# Nanobody design against an Aliidiomarina anti-sigma factor antagonist

The target is an anti-sigma factor antagonist from Aliidiomarina, possibly a single domain of it.

Target sequence: MSLTTEYANEGKQFIIHVSGRFDFSRVQEFRKSYDGMKESVRQVVIDFRKTEYIDSSGLGMLLNMRKSLGVDGRSYYLINCTASVRKVLDISRFDKLFVID

Starting nanobody, numbered sequentially like the target: QVQLVESGGGLVQAGGSLRLSCAASERTLREYNMGWFRQAPGKEREFVAAINAKSGRTDYADSVKGRFTISRDNNKNTISLQMNSLKPEDTAVYYCAATQGRSLLSLIVLYDHWGQGTQVTVSS

Backbone model:
């Protein structure tokens, strides 16, 4: 099992919980996870608490999501990263596009 | 383990004020980011206010800015929410919450410890 979603803060926050590997094998599942996301969402959050692995495909999936959902009035967050996931994000300078916490 | 207990809720007329308090029973709160959240009947829990442990910076939902003030009293090991100019739409169960090691304040998913809540009812 790899992805669940929820809204919070009266529909202003949308959270995608990722478990296991965040790589090419999850592309369709991840893309579907934000289909039909409410327009009221102002904060999009990816929760990596249970994510063990991310690679260049995973990074591309995050970039495609940000591009697809837009940046006018929206902020993007990557939270609860393990040490290995955080290292990949830091090397790739994802802090320029996402708030990492 | 942090156990959080809210107090100070009650019934108040519109335009009135209430002060909520939150205390921990077993640990100091000075190292925790602390937040207030609320949940009206039939709605999701929403962010109200928070205070950062390290910097003391505060953040507020737009709907309460200028009316509500969060504060920390390290001597009493409490945080408080002063609620002025209350409106019927402020009616909700108010929850105190805590998390450590975070710079973000308004994301509900980051909070690990929650109180049981205290009811605030604002009549018109």
């Amino acid at each position: 099992m790899s992805l669940t979603t929820e809204y919070a803060n009266e529909g202003k926050q949308f959270i995608i919980h990722v478990s296991g590997r965040f790589d090419f094998s999850r592309v369709q599942e991840f893309r579907k996870s934000y289909d039909g996301m409410k327009e009221s969402v102002r904060q999009v959050v990816i929760d990596f608490r249970k994510t063990e692995y991310i690679d260049s495909s995973g990074l591309g999936m995050l970039l495609n999501m940000r591009k697809s959902l837009g940046v006018d009035g929206r902020s993007y967050y990557l939270i609860n990263c393990t040490a290995s996931v955080r290292k990949v994000l830091d090397i790739s300078r994802f802090d320029k596009l996402f708030v990492i916490d | 383990q942090v156990q959080l207990v809210e107090s100070g809720g009650g019934l108040v007329q519109a335009g009135g004020s209430l002060r909520l308090s939150c205390a921990a029973s077993e640990r100091t709160l000075r190292e925790y980011n602390m937040g207030w959240f609320r949940q009206a009947p039939g709605k999701e829990r929403e962010f109200v206010a928070a205070i950062n442990a390290k910097s003391g910076r505060t953040d507020y939902a737009d709907s309460v800015k200028g009316r509500f003030t969060i504060s920390r009293d390290n001597n009493k090991n409490t945080i408080s929410l002063q609620m002025n100019s209350l409106k019927p739409e402020d009616t909700a169960v108010y929850y105190c919450a805590a998390t450590q090691g975070r710079s973000l304040l308004s994301l509900i998913v980051l909070y690990d410890h929650w109180g049981q809540g205290t009811q605030v009812t604002v009549s018109s």

Every structure and binding verdict here comes from prediction, and none from measurement.

## The CDR3 loop

Problem: Is the G101Y variant predicted to bind more tightly than the running best, our starting nanobody?

Solution: No, less tightly. The binder's Gly101, in CDR3, only grazes the target's Asp101, and with tyrosine the complex has no reliable pose. The loop may need glycine's small size or backbone freedom. Like any variant that fails to improve, this one is set aside.

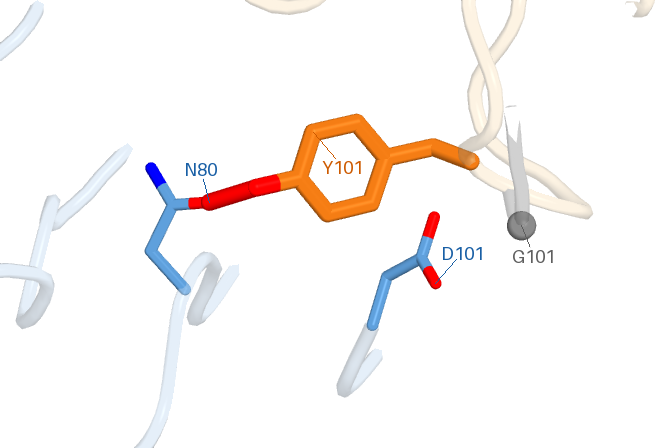
G101Y near the target's Asn80 and Asp101, with the old side chain gray, the new one orange and target residues blue. Here and below, any dashes link polar atoms that lie close in one sampled model; the text follows the consensus of the predictions, so the two can differ.

Problem: Would you expect L107S to make this a weaker binder?

Solution: Yes, it is predicted to be weaker. The binder's Leu107 rests against the target's Gln13, Gln43, Val45 and Tyr77, whereas the serine variant cannot be placed with confidence. A short, polar side chain probably leaves this partly hydrophobic patch uncovered.

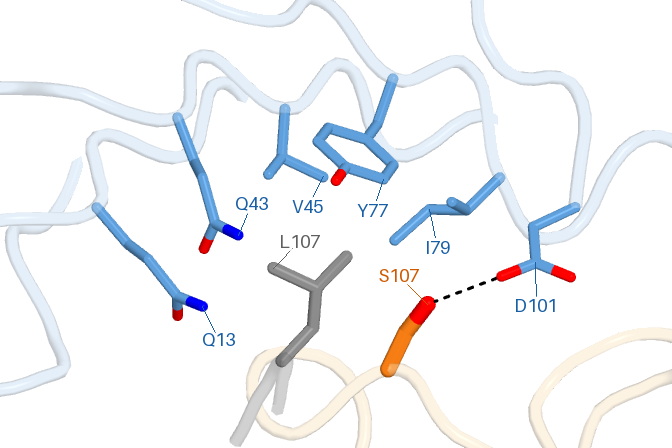
L107S with the target's Gln13, Gln43, Val45 and Tyr77.

Problem: What happens to predicted binding if we go with L107Y and L110W?

Solution: It gets weaker. The binder's Leu107 covers the patch around the target's Val45, and its Leu110 leans on the target's Ile79. With both aromatic, no dependable pose emerges. The rings may be too bulky, though we cannot blame either alone.

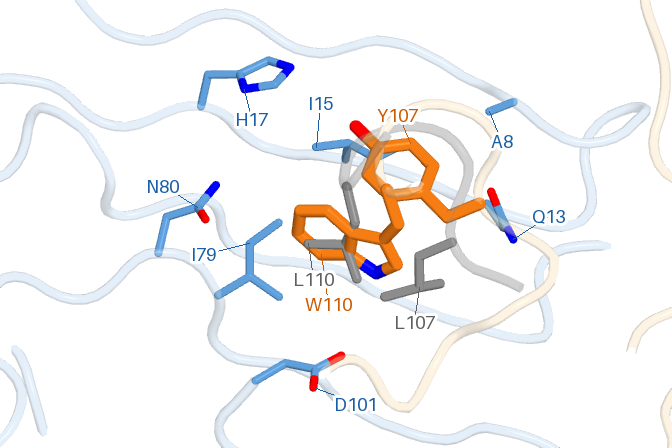
L107Y and L110W with the target's Gln13, Ile15, Ile79 and Asp101.

Problem: Does the variant with S103Y and S106Y bind more tightly in the model than the running best?

Solution: No, less tightly. The binder's Ser103 hydrogen-bonds to the target's Asp101, and its Ser106 to the target's Gln13 and Gln43. With tyrosines, the placement becomes uncertain. Tyrosine keeps a hydroxyl but holds it much farther out, probably too far for these close partners.

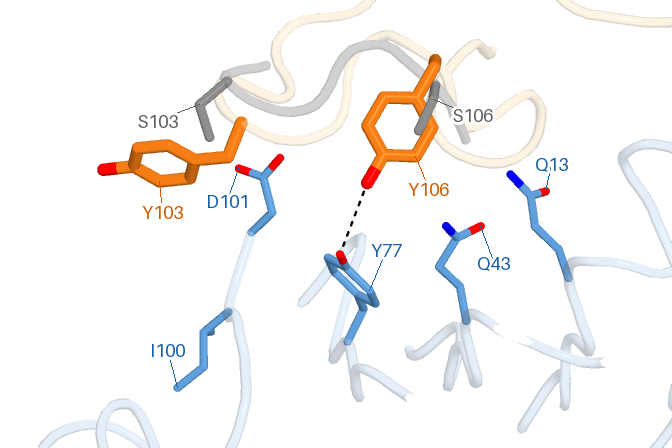
S103Y and S106Y with the target's Gln13, Gln43, Tyr77 and Asp101.

Problem: Can you tell me whether G101P weakens predicted binding?

Solution: It does. The binder's glycine has little contact to lose, yet proline leaves no trustworthy pose. Proline restricts the backbone, which suggests that this position matters for the shape of the loop.

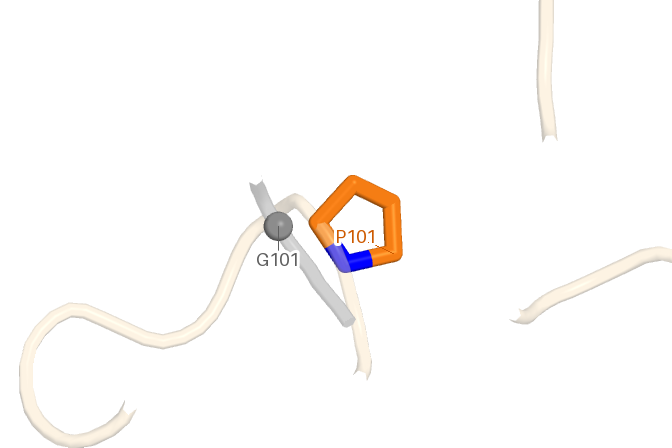
G101P laid onto the earlier design's pose, with no target residue close enough to be drawn.

## The middle of CDR3

Problem: What happens to computed binding with S106N?

Solution: It improves, and this variant becomes the running best. The binder's Asn106 keeps serine's backbone hydrogen bond to the target's Gln13 and its hydrogen bond to Gln43. Elsewhere, the binder's framework Glu44 now rests on the target's Glu10, and its Ile108 on the target's Asn9. An amide can both donate and accept hydrogen bonds, so it may seat the loop better between the glutamines.

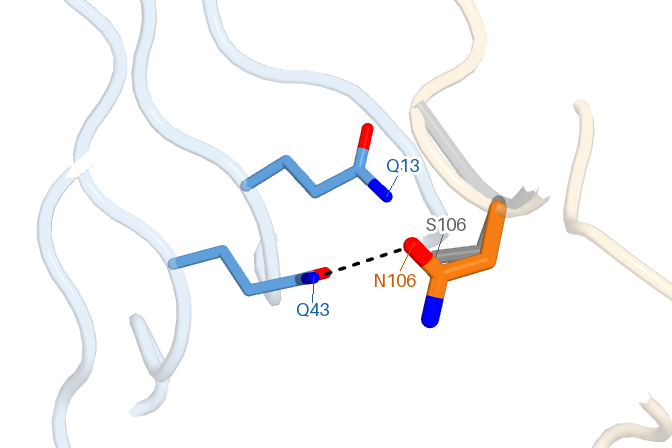
S106N with the target's Gln13 and Gln43.

Problem: Is the L107Q variant predicted to hold the target more tightly than the running best?

Solution: No, far less tightly. The binder's leucine covers the target's Val45 and Tyr77, and glutamine yields no convincing pose. Since the two side chains are similar in size, the likely trouble is a polar amide on a hydrophobic surface.

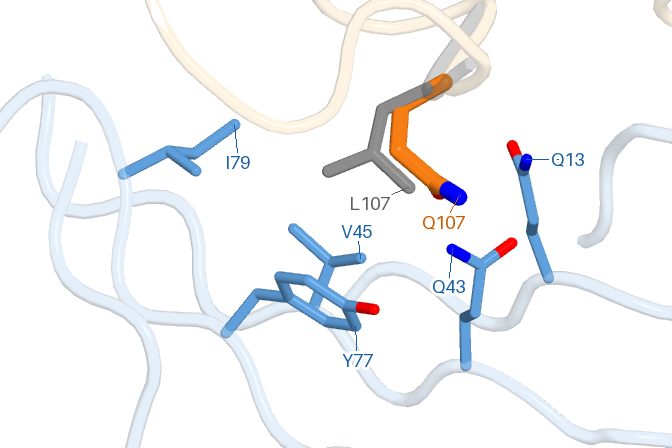
L107Q laid onto the earlier design's pose, with the target's Gln13, Gln43, Val45 and Tyr77.

Problem: Might S103T with L110V make this a weaker binder in the model?

Solution: Yes, much weaker. The binder's Ser103 bonds to the target's Asp101 and its Leu110 lies against the target's Ile79, but the variant has no reliable placement. Both replacements branch next to the backbone, which could strain the loop, and valine also has less reach. Their effects cannot be separated here.

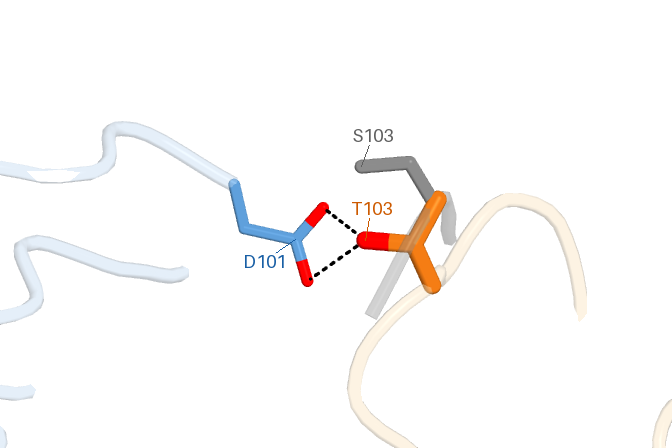
S103T beside the target's Asp101.

## The flanks of CDR3

Problem: What does R102K do to predicted binding?

Solution: Nothing really; it is roughly unchanged, so we keep arginine. Either binder residue hydrogen-bonds to the target's Asn80 and lies against Asp101. Lysine avoids arginine's close approach to the target's positively charged Arg49, but that brings no evident benefit.

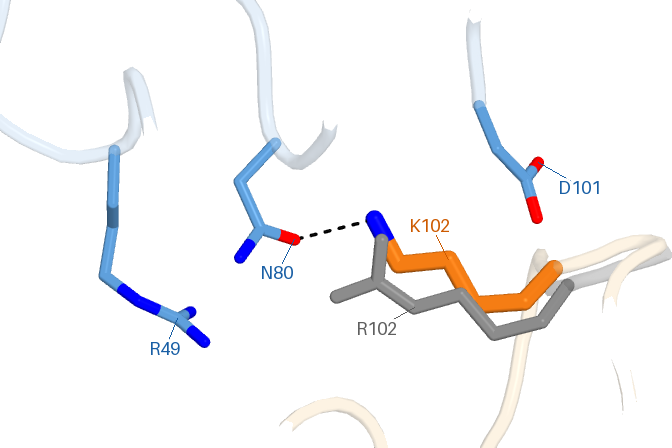
R102K with the target's Arg49, Asn80 and Asp101.

Problem: Does the variant with I108M and V109I beat the running best for predicted tightness?

Solution: No, it binds less tightly. The binder's Ile108 rests on the target's Asn9 and makes a backbone hydrogen bond to Gln13, while methionine merely brushes both. Binder position 109 trades the target's Ile15 for Ile79, and framework Glu44 loses contacts with the target's Glu10 and Gly11. Together, the mutations seem to unseat this edge of the interface.

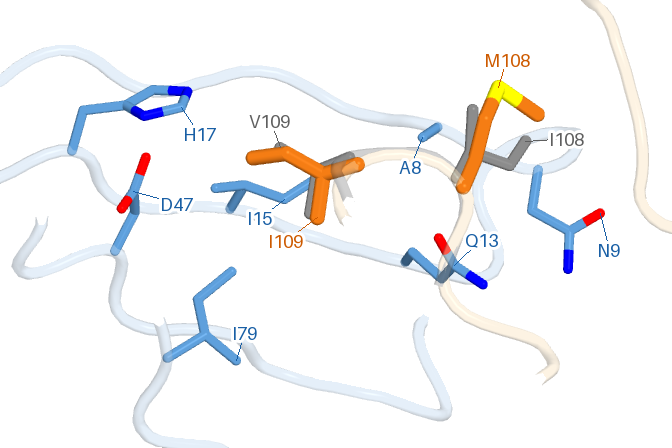
I108M and V109I with the target's Asn9, Gln13, Ile15 and Ile79.

Problem: I wonder whether L104N with D112F leaves us a weaker binder in the prediction.

Solution: Yes, a weaker one. The binder's Leu104 touches the target's Tyr77, Val99 and Asp101, with a backbone hydrogen bond to the last; asparagine keeps only Tyr77. The binder's Asp112 has no steady partner, whereas phenylalanine lies against the target's Arg49 and Asn80. Framework contacts around the target's Glu10 also rearrange. The losses may outweigh the new aromatic contact, but neither mutation is tested alone.

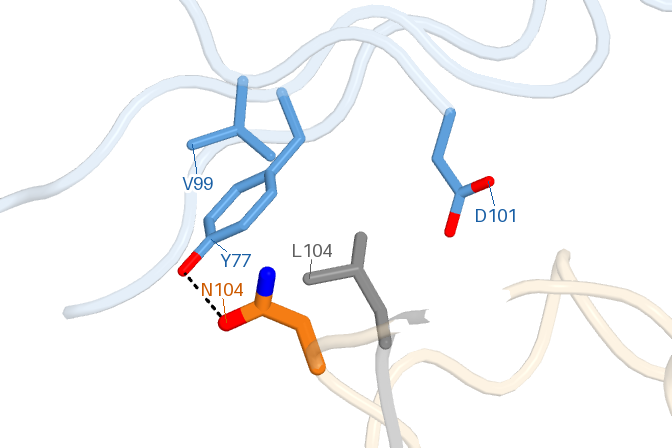
L104N with the target's Tyr77, Val99 and Asp101.

## Around the target's Gln13 and Gln43

Problem: What happens to modelled binding if we choose L107R and L110V?

Solution: It gets far weaker. The binder's leucines cover the target's Val45, Tyr77 and Ile79, and without them no credible pose is found. Arginine would bring a charge to a hydrophobic patch and valine might fall short of Ile79; either could be responsible.

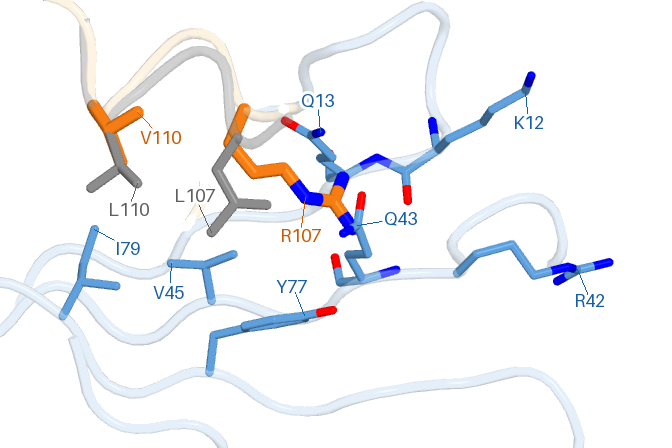
L107R and L110V laid onto the earlier design's pose, with the target's Gln43, Val45, Tyr77 and Ile79.

Problem: Is the variant with Q100R and N106R expected to bind more tightly than the running best?

Solution: No, less tightly. Binder position 100 has no steady contact before or after. At 106, arginine keeps the backbone hydrogen bond to the target's Gln13 but loses the bond to Gln43. That loss is the visible suspect, although Q100R could also affect the loop.

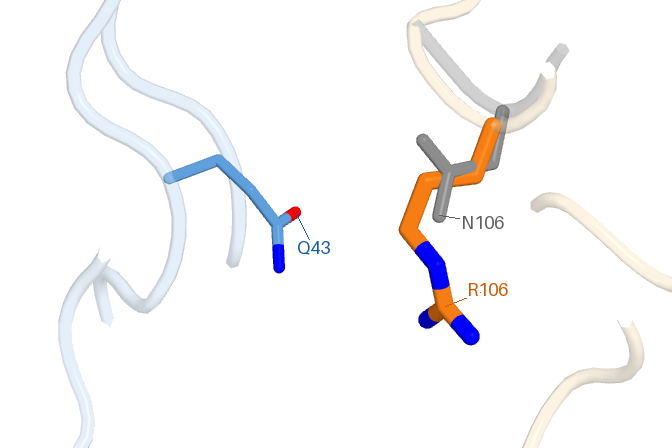
N106R beside the target's Gln43.

Problem: Would L107G make for a weaker binder in the calculation?

Solution: Yes, far weaker. Glycine removes the binder side chain that covers the target's Val45 and Tyr77, and the pose becomes unreliable. Lost packing and a floppier loop could both contribute.

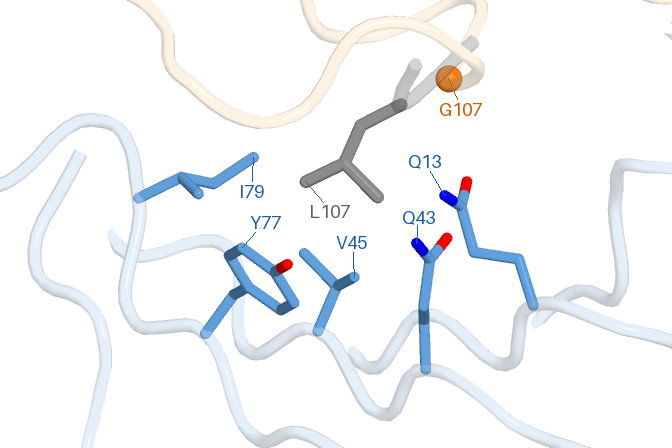
L107G with the target's Gln13, Gln43, Val45 and Tyr77.

Problem: How does predicted binding respond to L107V with V109I?

Solution: It weakens. The binder's Val107 only skims the target's Gln13 and Gln43, losing leucine's contact with Val45 and Tyr77. Its Ile109 keeps the target's Ile15 and adds Asp47 and Ile79, but its Ile108 lets go of the target's Asn9 and Gln13. Valine appears too short for the patch, though the paired mutation leaves that uncertain.

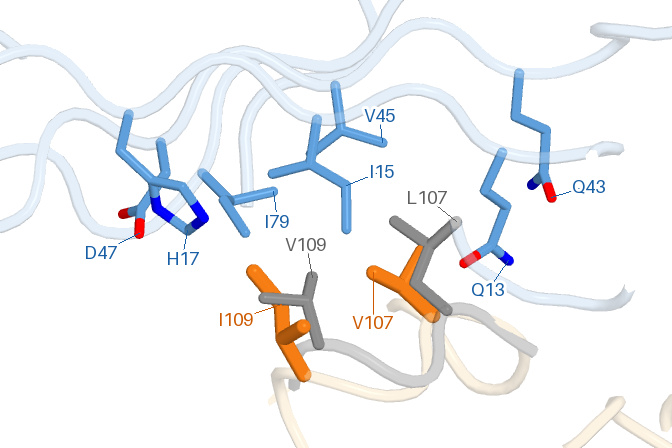
L107V and V109I with the target's Gln13, Ile15, Gln43, Val45, Asp47 and Ile79.

## Across the target's sheet

Problem: Does the variant with L104S and V109H bind more tightly in the prediction than the running best?

Solution: Yes, far more tightly, and it becomes the running best. The binder's Ser104 gives up the target's Val99 but keeps Tyr77 and the backbone bond to Asp101, adding another hydrogen bond to that aspartate. Where the binder's Val109 touches only the target's Ile15, histidine also lies against His17, hydrogen-bonds to Glu6 and makes backbone bonds with Arg49 and Asn80.

The binder's Asp112 gains a salt bridge to the target's Arg49, while framework Lys43 and Glu44 lose contacts with the target's Glu10. Both new side chains plausibly suit their acidic neighbors, and the credit goes to the pair.

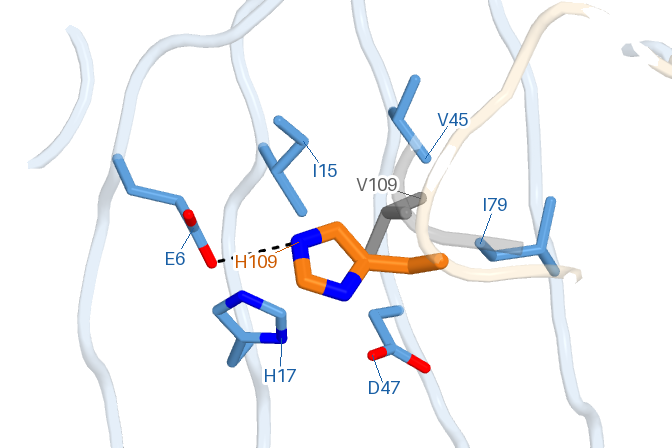
V109H with the target's Glu6, Ile15 and His17.

Problem: Could you say whether G101S weakens computed binding?

Solution: It does, greatly. The binder's Ser101 gains a hydrogen bond to the target's Asp101, which glycine hardly touches. However, the binder's neighboring Arg102 loses its bonds to the target's Asn80 and the Asp101 backbone. As with tyrosine and proline, replacing glycine may distort the loop, at a cost that new hydrogen bonds do not repay.

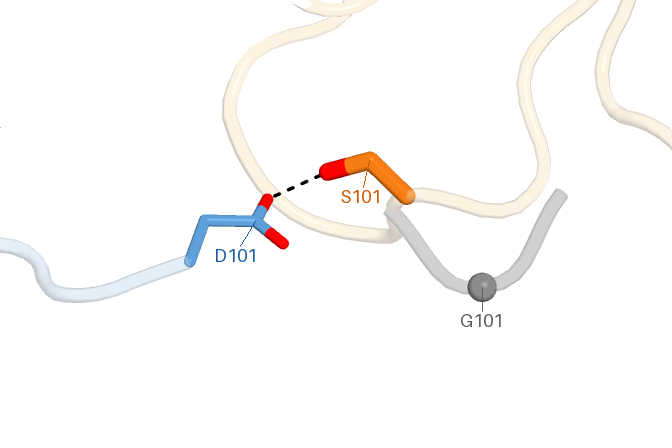
G101S beside the target's Asp101.

Problem: What happens to predicted binding if we go with L107I?

Solution: It improves, giving us a new running best. Leucine and isoleucine both rest on the target's Val45 and Tyr77, so the local contacts do not explain the gain. In the binder's framework, Asp62 gains a salt bridge to the target's Lys12 and Ser63 hydrogen-bonds to the target's Glu10, while Glu46 and Phe47 lose contacts with the target's Asn9. Isoleucine may preserve the hydrophobic fit while settling the nanobody at a slightly different angle.

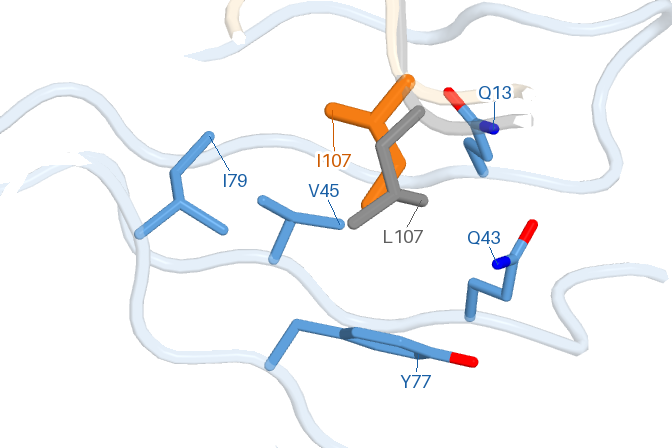
L107I with the target's Gln13, Gln43, Val45 and Tyr77.

Problem: Is the N106I variant predicted to bind more tightly than the running best?

Solution: No, far less tightly. The binder's Asn106 hydrogen-bonds to the target's Gln13 and Gln43; isoleucine retains the backbone bond to Gln13 but simply leans on Gln43. The binder's Asp62 and Ser63 also lose their bonds to the target's Lys12 and Glu10. A nonpolar side chain presumably cannot satisfy the glutamines.

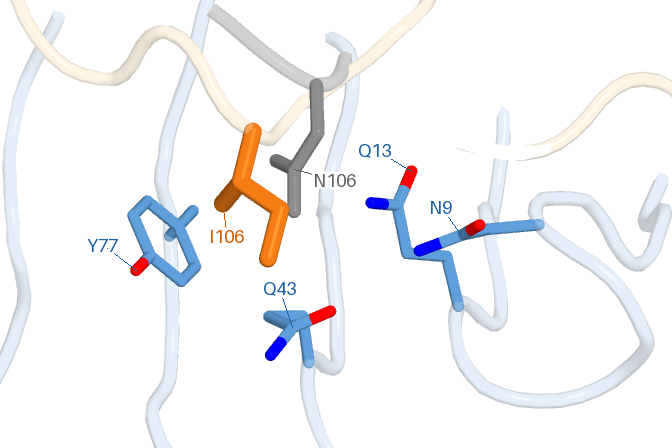
N106I with the target's Asn9, Gln13, Gln43 and Tyr77.

## The whole interface

The best design overall carries L104S, S106N, L107I and V109H. It has a confidently modelled interface and is predicted to bind far better than the starting nanobody.

Final sequence: QVQLVESGGGLVQAGGSLRLSCAASERTLREYNMGWFRQAPGKEREFVAAINAKSGRTDYADSVKGRFTISRDNNKNTISLQMNSLKPEDTAVYYCAATQGRSSLNIIHLYDHWGQGTQVTVSS

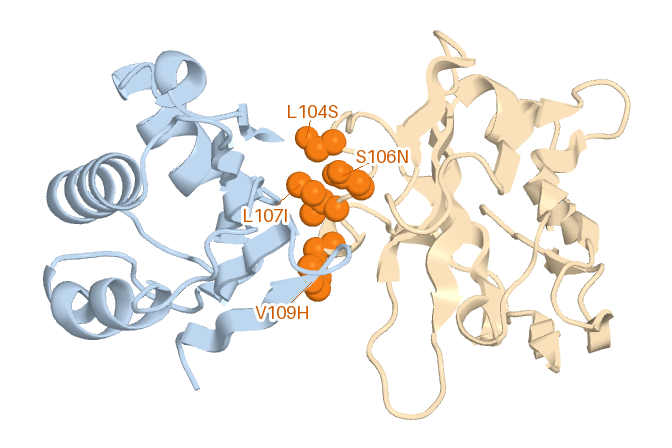
The final complex, with the target pale blue, the binder pale orange and the side chains that differ from the start as orange spheres.

The predictions favor a CDR3 with a hydrophobic anchor among compact polar residues. Binder position 107 does best with isoleucine, then leucine, against the target's Val45 and Tyr77, while Leu110 covers the target's Ile79. Binder position 106 favors asparagine facing the target's Gln13 and Gln43. Serines at 103 and 104 bond to the target's Asp101, and His109 reaches the target's Glu6 and His17, although Ser104 and His109 are supported only as a pair.

At the edges, binder position 102 accepts arginine or lysine beside the target's Asn80, and Asp112 pairs with the target's Arg49. The framework's Glu46, Asp62 and Ser63 meet the target between Ala8 and Lys12.

The predictions argue against replacing the binder's Gly101, putting glycine or a polar residue at 107, or making 106 hydrophobic. Aromatics at 103, 106, 107 and 110, arginine at 106 or 107, and valine at 107 or 110 also look unfavorable, though each appears only alongside another mutation.